Client: My target is an MmcQ/YjbR family DNA-binding protein: MTPDDVAAHAESLAGVKRKGTEARPAWYVRDRLVVRLDDPNTLVVRVPLERREALVARHPETFGVPPRMEAHHKVEAYLDVADARAVREAIDLAWQMQRH

The starting binder is a nanobody: EVQLVESGGGLVQPGGSLRLSCAASGFTISDNFMSWVRQAPGKGLEWIGRIKRYGYTDYNPSLKSLVTISRDNSKNTLYLQMNSLRAEDTATYYCAKIRELLIPIGGGDYYAYWGQGTTVTVSS

Structure prediction before any mutation:
Amino acid sequence: MTPDDVAAHAESLAGVKRKGTEARPAWYVRDRLVVRLDDPNTLVVRVPLERREALVARHPETFGVPPRMEAHHKVEAYLDVADARAVREAIDLAWQMQRH
Amino acid sequence: EVQLVESGGGLVQPGGSLRLSCAASGFTISDNFMSWVRQAPGKGLEWIGRIKRYGYTDYNPSLKSLVTISRDNSKNTLYLQMNSLRAEDTATYYCAKIRELLIPIGGGDYYAYWGQGTTVTVSS
Repeated sequence: MTPDDVAAHAESLAGVKRKGTEARPAWYVRDRLVVRLDDPNTLVVRVPLERREALVARHPETFGVPPRMEAHHKVEAYLDVADARAVREAIDLAWQMQRH
Repeated sequence: EVQLVESGGGLVQPGGSLRLSCAASGFTISDNFMSWVRQAPGKGLEWIGRIKRYGYTDYNPSLKSLVTISRDNSKNTLYLQMNSLRAEDTATYYCAKIRELLIPIGGGDYYAYWGQGTTVTVSS
């Protein structure tokens, strides 16, 4: 999965706007973060804590939670090994949460 | 057999610099996320930063201006460069192999393998 694949999916969602820099793009709905790209391989997705454990358990190669992120409603995704469908589903979940 | 051996610690004056090394065996460091963590006397573990499989790094924001993580894949060795050291940087420094799954499990299960640590003392 590529950064362009992420951008295409995020920008297909109603009300999503691209922000941030070219090197570190981010996608927002209603000024709330949906997904951002921290580097060409690392994605951060806004996922509720109550849904995050199941998501990581189902797709353990795709998603991870570094120590600094443990208490936040976020998950990392690693595009080099990602299940692209799982990443798109996580972005959809984030969009649903952030748009209400 | 997985082993991590930190070295390069010692006494350094405030404002000084130091490079720590972590020699890895039993696995390839470039196939893994590798982290540096530290523990100051009487404190909990503090994450310093990591280097990812493609060589991208990220850092604890409070330390980002003071540290650089690198690796030499031909020597299977991880490095931590520290600059402008202060007394508060006195700690035992560990390198760690992050669990492949990166699933948060309480009680330190987050890091699969640890070195013994190397002690840095910043004192005049």

How does it sit?

Consultant: Every structure and binding change here is a computed prediction, unconfirmed by measurement. Numbering runs sequentially along each chain, with no antibody scheme.

CDR2 supplies salt bridges: Arg50 to target Glu76, Lys52 to target Asp39, Arg53 to target Asp80, and Asp58 to target Arg68. In CDR1, Phe33 rests on target Tyr78, while CDR3 covers the target's stretch from Pro60 to Pro67. This design is our first reference.

Client: For round one, choose a label for p.Arg53Thr: beneficial, detrimental, or neutral.

Consultant: Detrimental, with a large predicted loss. Arg53 pairs with target Asp80, and the variant has no reliable pose. Short, uncharged threonine probably cannot replace that salt bridge.

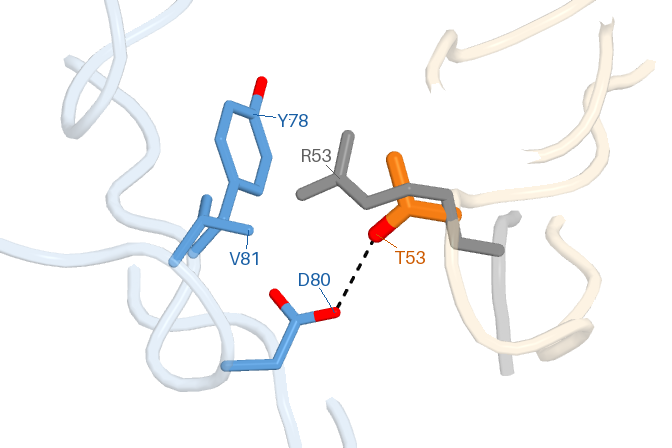
The p.Arg53Thr site near target Tyr78, Asp80 and Val81, with the old side chain gray, the new one orange and target residues blue. The close-ups each come from a single predicted structure, whose polar contacts are dashed; the description keeps to bonds found in a majority of the models.

Client: Is p.Leu101Tyr a gain-of-affinity substitution?

Consultant: No, predicted affinity is about unchanged, so the reference stays. This CDR3 leucine touches target Pro60, and tyrosine also reaches Gly64 and Val65. However, binder Leu102 loses target Gly64 and binder Ile103 loses target Val56, which may cancel the benefit.

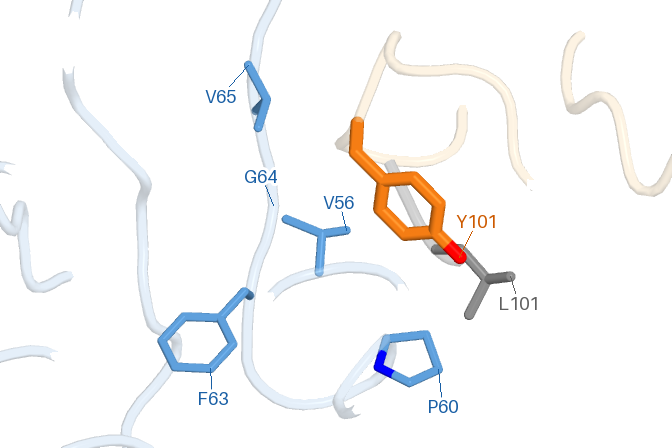
Overlay of p.Leu101Tyr in the new pose, near target Pro60, Gly64 and Val65.

Client: Rate p.Lys52Ser, p.Arg99Gly and p.Tyr110Leu together: helps, hurts, or neutral?

Consultant: Hurts badly in the prediction, leaving no dependable pose. Lys52 bonds with target Asp39 and Thr42, Tyr110 lies along target Val65 to Pro67, and Arg99 has no stable contact. Losing the charge at 52 or the ring at 110 could matter, but the effects cannot be separated.

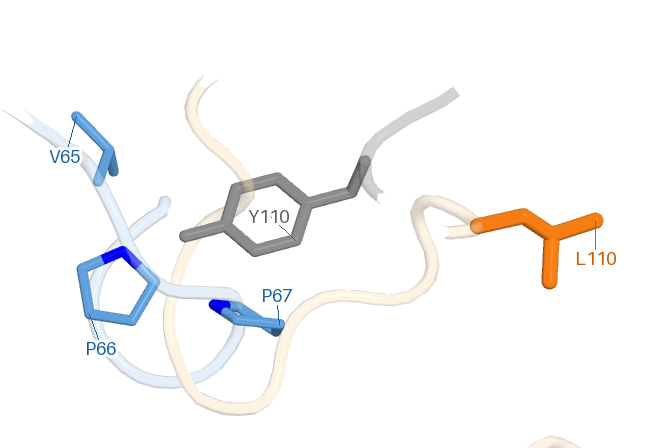
The p.Tyr110Leu site on the reference pose, near target Val65, Pro66 and Pro67.

Client: Does p.Asp58Gln weaken binding?

Consultant: Yes, predicted binding falls sharply, and the pose is uncertain. Glutamine would relieve Asp58's repulsion with target Glu76, but the salt bridge to target Arg68 seems to be worth more.

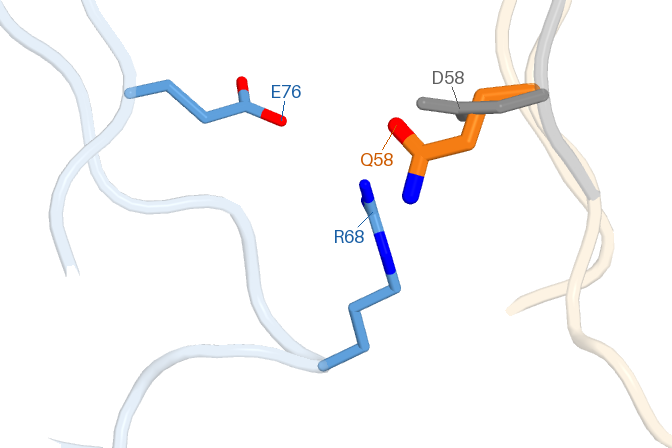
The p.Asp58Gln site on the reference pose, near target Arg68 and Glu76.

Client: Which label fits p.Asp58Glu?

Consultant: Strongly detrimental, by prediction, again without a trustworthy pose. Glutamate keeps the charge but, like glutamine, is one carbon longer. Aspartate's short reach may be what fits between target Arg68 and Glu76.

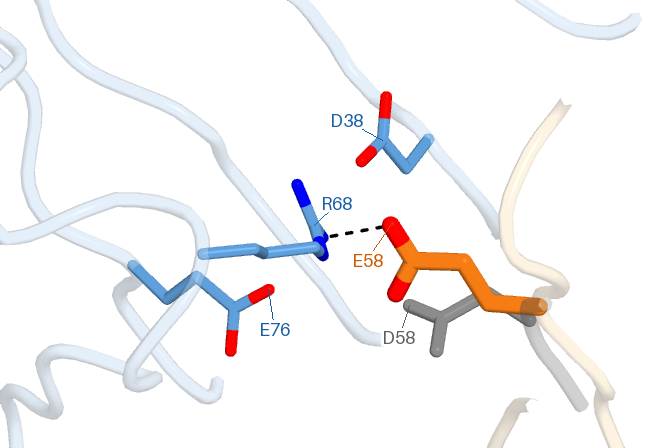
The p.Asp58Glu site with target Asp38, Arg68 and Glu76.

Client: Does p.Arg50Tyr gain affinity?

Consultant: No, it reduces predicted affinity. Arg50 sits near the like-charged target Arg68, but it also touches target Pro66 and pairs with Glu76. Tyrosine's placement is unresolved, though the missing positive charge is a plausible cause.

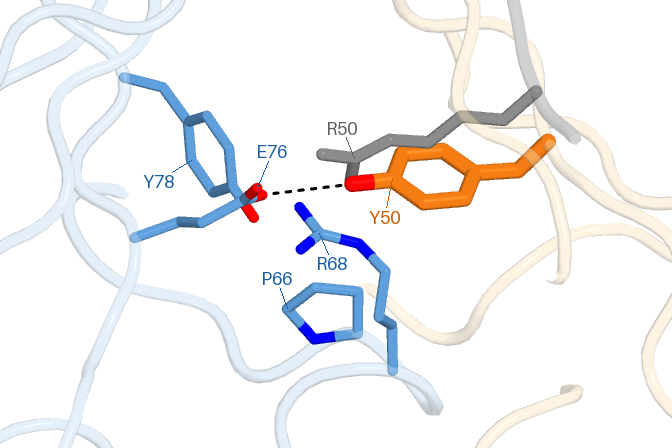
The p.Arg50Tyr site with target Pro66, Arg68, Glu76 and Tyr78.

Client: How do you rate p.Arg50Glu, p.Leu101Met and p.Tyr110Trp?

Consultant: They hurt modelled binding greatly, and no clear pose emerges. Glutamate would face target Glu76 with a repelling charge. The two CDR3 substitutions might also disturb packing at target Pro60 and Val65 to Pro67, so none takes the blame alone.

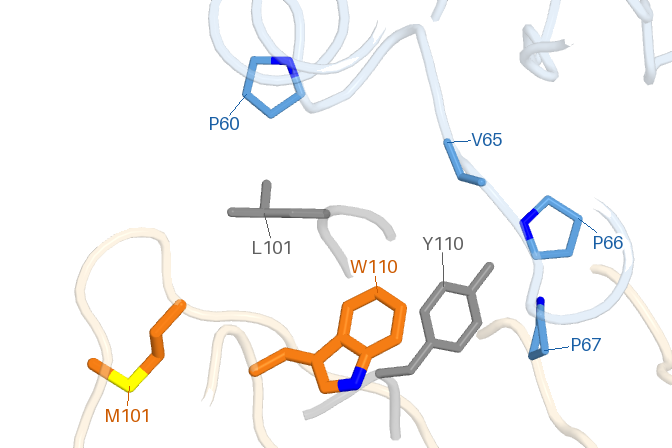
The p.Tyr110Trp and p.Leu101Met sites on the reference pose, near target Pro60 and Val65 to Pro67.

Client: Does p.Leu102Phe weaken binding?

Consultant: No, it greatly strengthens predicted binding and becomes the reference. Leu102 in CDR3 contacts target Gly64 and Tyr78 and shares a backbone hydrogen bond with Val65. Phenylalanine holds no steady contact, and the pose shifts. Binder Arg99 now bonds to the backbone of target Pro60 and Phe63, and framework Trp47 meets target Pro67. Binder Arg50 escapes the repulsion of target Arg68, but Asp58 loses its salt bridge and Lys52 its hydrogen bond. The gain may come from this rearrangement, since the ring's own contacts don't explain it.

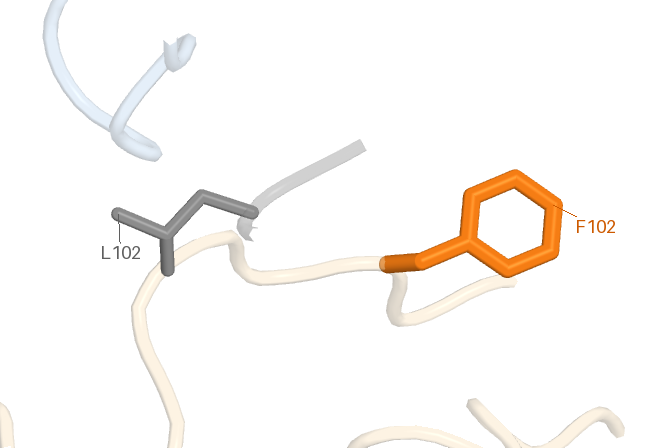
The p.Leu102Phe site, with the old binder laid onto the new pose.

Client: Choose a label for p.Tyr54Leu, p.Ile98Glu and p.Ile103Tyr.

Consultant: Beneficial in the prediction, and all three enter the reference. The pose shifts again. Tyr103 reaches target helix residues Glu53 and Ala57, where isoleucine has no lasting contact. Leu54 keeps target Asn41 and Asp80 but lacks tyrosine's hydrogen bond to the latter, and position 98 stays without a partner. Binder Lys52 also regains target Thr42. The added helix packing may help, though this round doesn't isolate it.

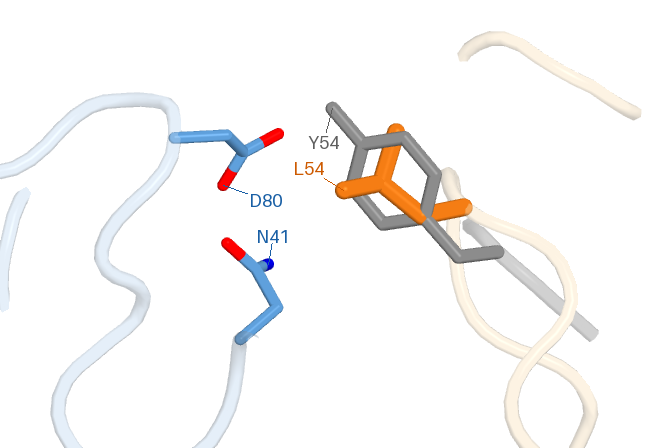
The p.Tyr54Leu site with target Asn41 and Asp80.

Client: Is p.Gly108Glu a gain-of-affinity substitution?

Consultant: Yes, computed affinity improves, and it joins the reference. Neither residue steadily touches the target, so the effect looks indirect, perhaps through restricting CDR3's flexibility. Binder Phe102 gains a backbone hydrogen bond with target Pro60 and contact with Phe63, and binder Tyr103 hydrogen-bonds to target Glu53. Binder Gly106 gives up its bond to target Glu70.

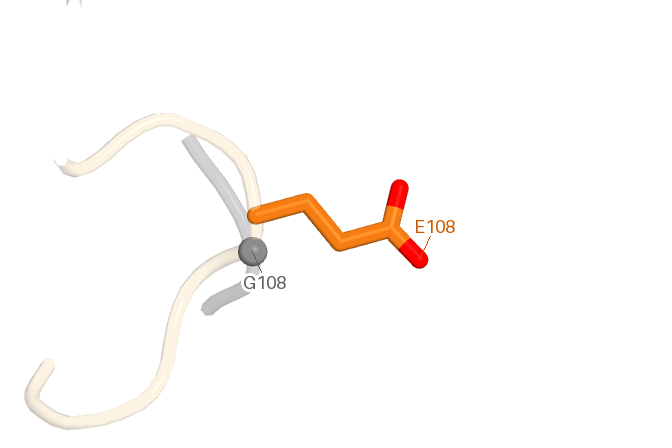
The p.Gly108Glu site in the binder.

Client: Does p.Tyr110Ala help, hurt, or do neither?

Consultant: It hurts, with a large predicted drop. Tyrosine covers target Pro66 and Pro67, whereas alanine reaches only Pro67, and binder Phe102 loses its backbone bond. Aromatic rings stack well against proline, which a methyl group probably cannot match.

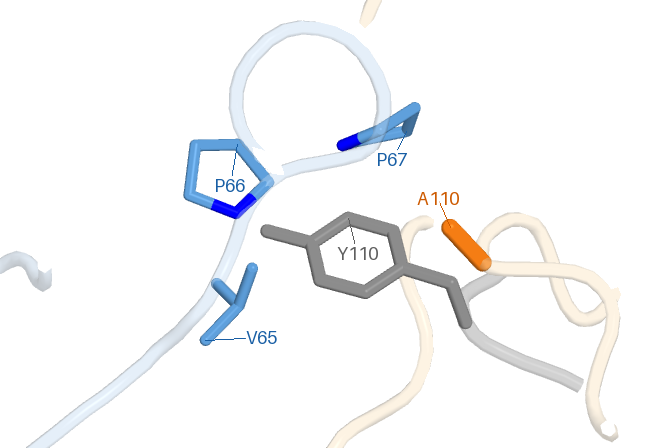
The p.Tyr110Ala site with target Val65, Pro66 and Pro67.

Client: Do p.Arg50Met, p.Leu54Lys and p.Tyr110Ile weaken binding?

Consultant: Yes, severely in the prediction, with no convincing pose. The set removes the charge facing target Glu76, the leucine against target Asn41 and the ring over target Pro66 and Pro67. Any of these could contribute.

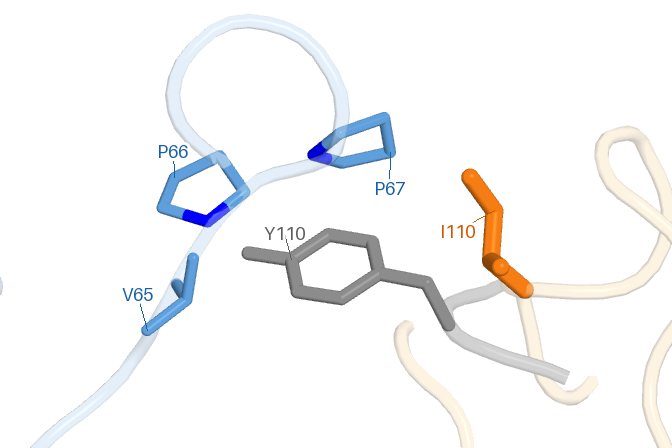
The p.Tyr110Ile site on the reference pose, near target Val65, Pro66 and Pro67.

Client: Is p.Arg50Lys beneficial, detrimental, or neutral?

Consultant: Detrimental by a wide computed margin, and the variant cannot be placed reliably. Lysine stays positive, so pairing with target Glu76 seems to need arginine's longer reach or its broad hydrogen-bonding tip too.

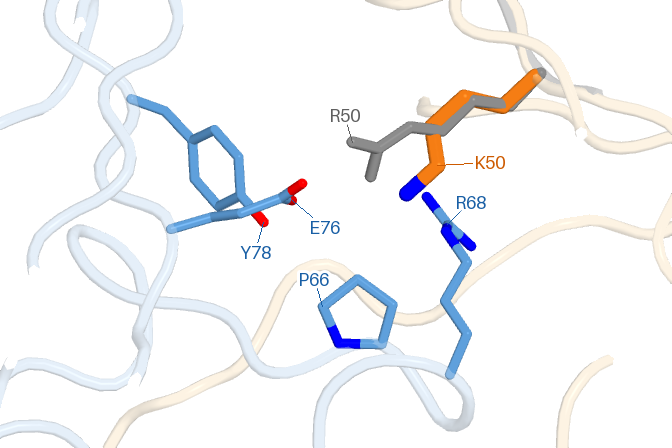
The p.Arg50Lys site on the reference pose, near target Arg68 and Glu76.

Client: Does p.Tyr103Leu raise affinity?

Consultant: No, it lowers predicted affinity. Tyrosine lies against target Glu53, Val56 and Ala57 and hydrogen-bonds to that glutamate, while leucine only grazes Val56. Both the ring and its hydroxyl appear useful against this helix.

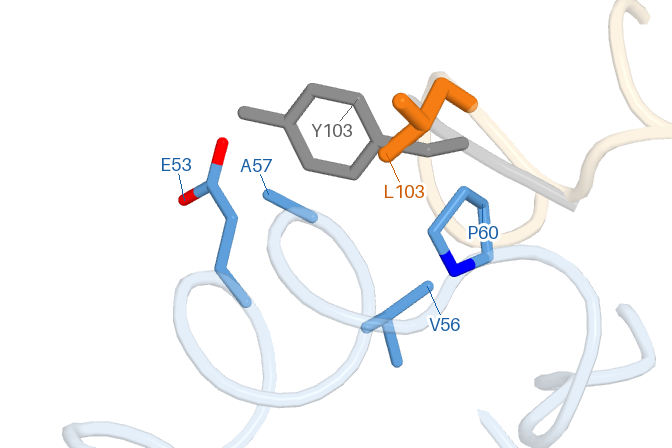
The p.Tyr103Leu site with target Glu53, Val56 and Ala57.

Client: Rate p.Ile105Ser.

Consultant: It hurts predicted binding heavily. Ile105 in CDR3 nestles among target Arg52, Glu53, Val56 and Val65. Small, polar serine keeps none of these, and binder Tyr103 also loses target Glu53 and Val56. Isoleucine may be a hydrophobic anchor that holds its neighbour in place.

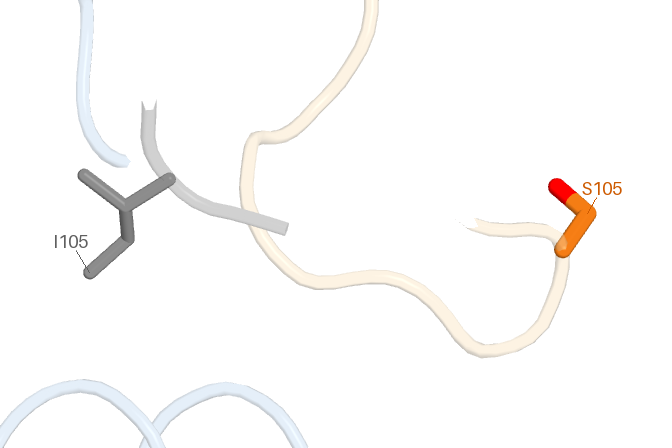
The p.Ile105Ser site, with the old binder laid onto the new pose.

Client: Is binding weaker with p.Arg50Asn, p.Leu101Val and p.Gly106Phe?

Consultant: Yes, it is predicted to be much weaker. Asn50 loses the bridge to target Glu76, and Val101 keeps target Pro60 but drops Glu61. Binder Lys52 also loses its salt bridge. Where glycine only brushes target Glu70, Phe106 makes a backbone bond to it and touches target Pro67, but apparently that cannot compensate.

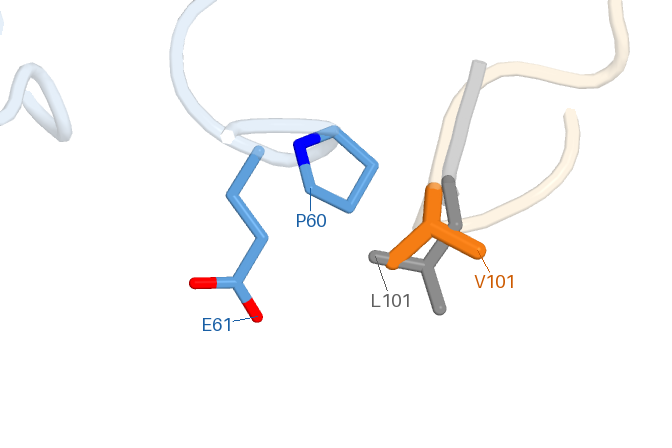
The p.Leu101Val site with target Pro60 and Glu61.

Client: What label do p.Phe33His, p.Lys52Arg and p.Arg53Gly get?

Consultant: Detrimental, with a steep predicted decline and no settled pose. Glycine cannot bridge to target Asp80, echoing round one. A more polar ring at target Tyr78 and a bulkier side chain at target Asp39 and Thr42 may add to the cost.

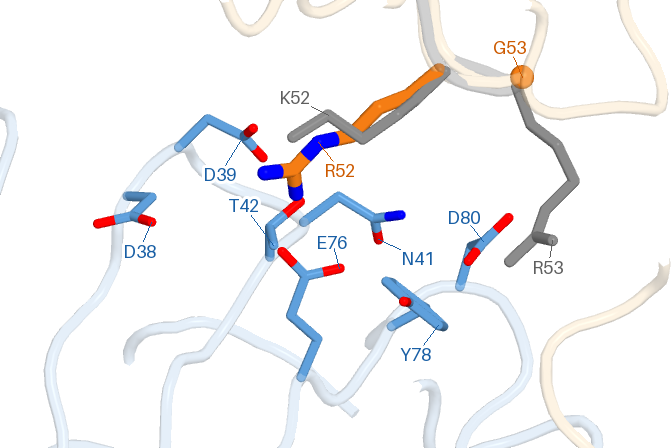
The p.Lys52Arg and p.Arg53Gly sites on the reference pose, near target Asp39, Thr42 and Asp80.

Client: Is p.Phe33Trp a gain-of-affinity substitution?

Consultant: No, it greatly reduces computed affinity. Both rings rest on target Tyr78, so the contacts don't explain the loss. Tryptophan may simply be too bulky here.

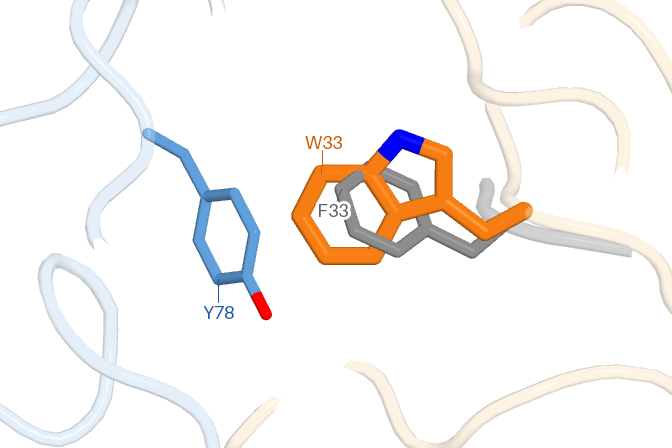
The p.Phe33Trp site with target Tyr78.

Client: Rate p.Phe33Tyr, p.Ile105Arg and p.Gly106Val together.

Consultant: They hurt modelled binding badly. Tyr33 still meets target Tyr78, but Arg105 abandons isoleucine's place on the helix for target Tyr78 and the backbone of Pro60 and Val65. Val106 takes over target Val56 and Val65, and binder Leu101 loses target Pro60. This suggests an unfavorable CDR3 rearrangement, though no single cause is isolated.

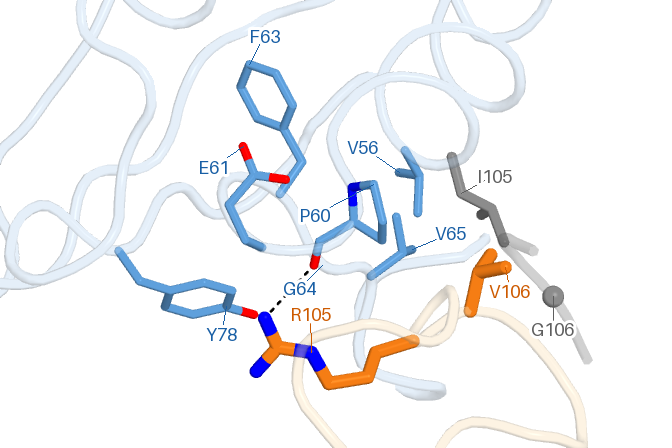
Overlay of p.Ile105Arg and p.Gly106Val in the new pose, near target Val56, Pro60, Val65 and Tyr78.

Client: Which design ranks best overall?

Consultant: The reference from round ten, predicted to bind far better than the start. It carries p.Tyr54Leu, p.Ile98Glu, p.Leu102Phe, p.Ile103Tyr and p.Gly108Glu.

Its sequence is: EVQLVESGGGLVQPGGSLRLSCAASGFTISDNFMSWVRQAPGKGLEWIGRIKRLGYTDYNPSLKSLVTISRDNSKNTLYLQMNSLRAEDTATYYCAKERELFYPIGGEDYYAYWGQGTTVTVSS

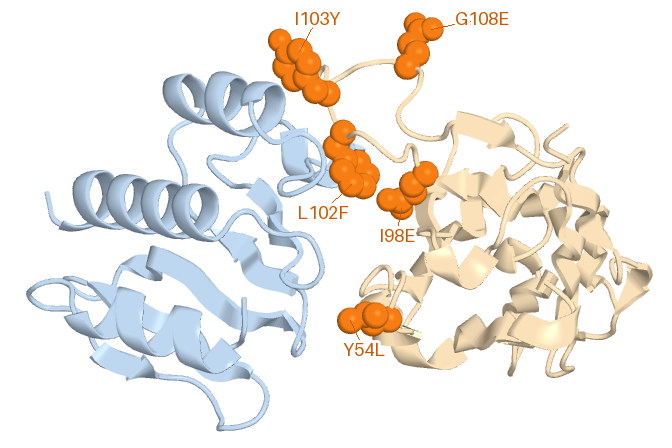
The final complex, with the target pale blue, the binder pale orange and side chains that differ from the start as orange spheres.

Client: What does this target want from a binder?

Consultant: The predictions favor a closely matched set of CDR2 charges: Arg50, Lys52 and Arg53 facing target Glu76, Asp39 and Asp80, and Asp58 facing target Arg68. Shape seems to count alongside charge, since even lysine at 50 or glutamate at 58 fares poorly. Lys52 is less certain, as it changes only in combinations.

They also favor Phe33 against target Tyr78 and a CDR3 that spans the target's helix and loop. That means hydrophobic Ile105 and hydrogen-bonding Tyr103 on the helix, Phe102 on the loop, and aromatic Tyr110 over target Pro66 and Pro67, with Glu108 apparently helping indirectly.

They argue against neutralizing the salt bridges, enlarging position 33 to tryptophan, or putting small side chains at 105 and 110.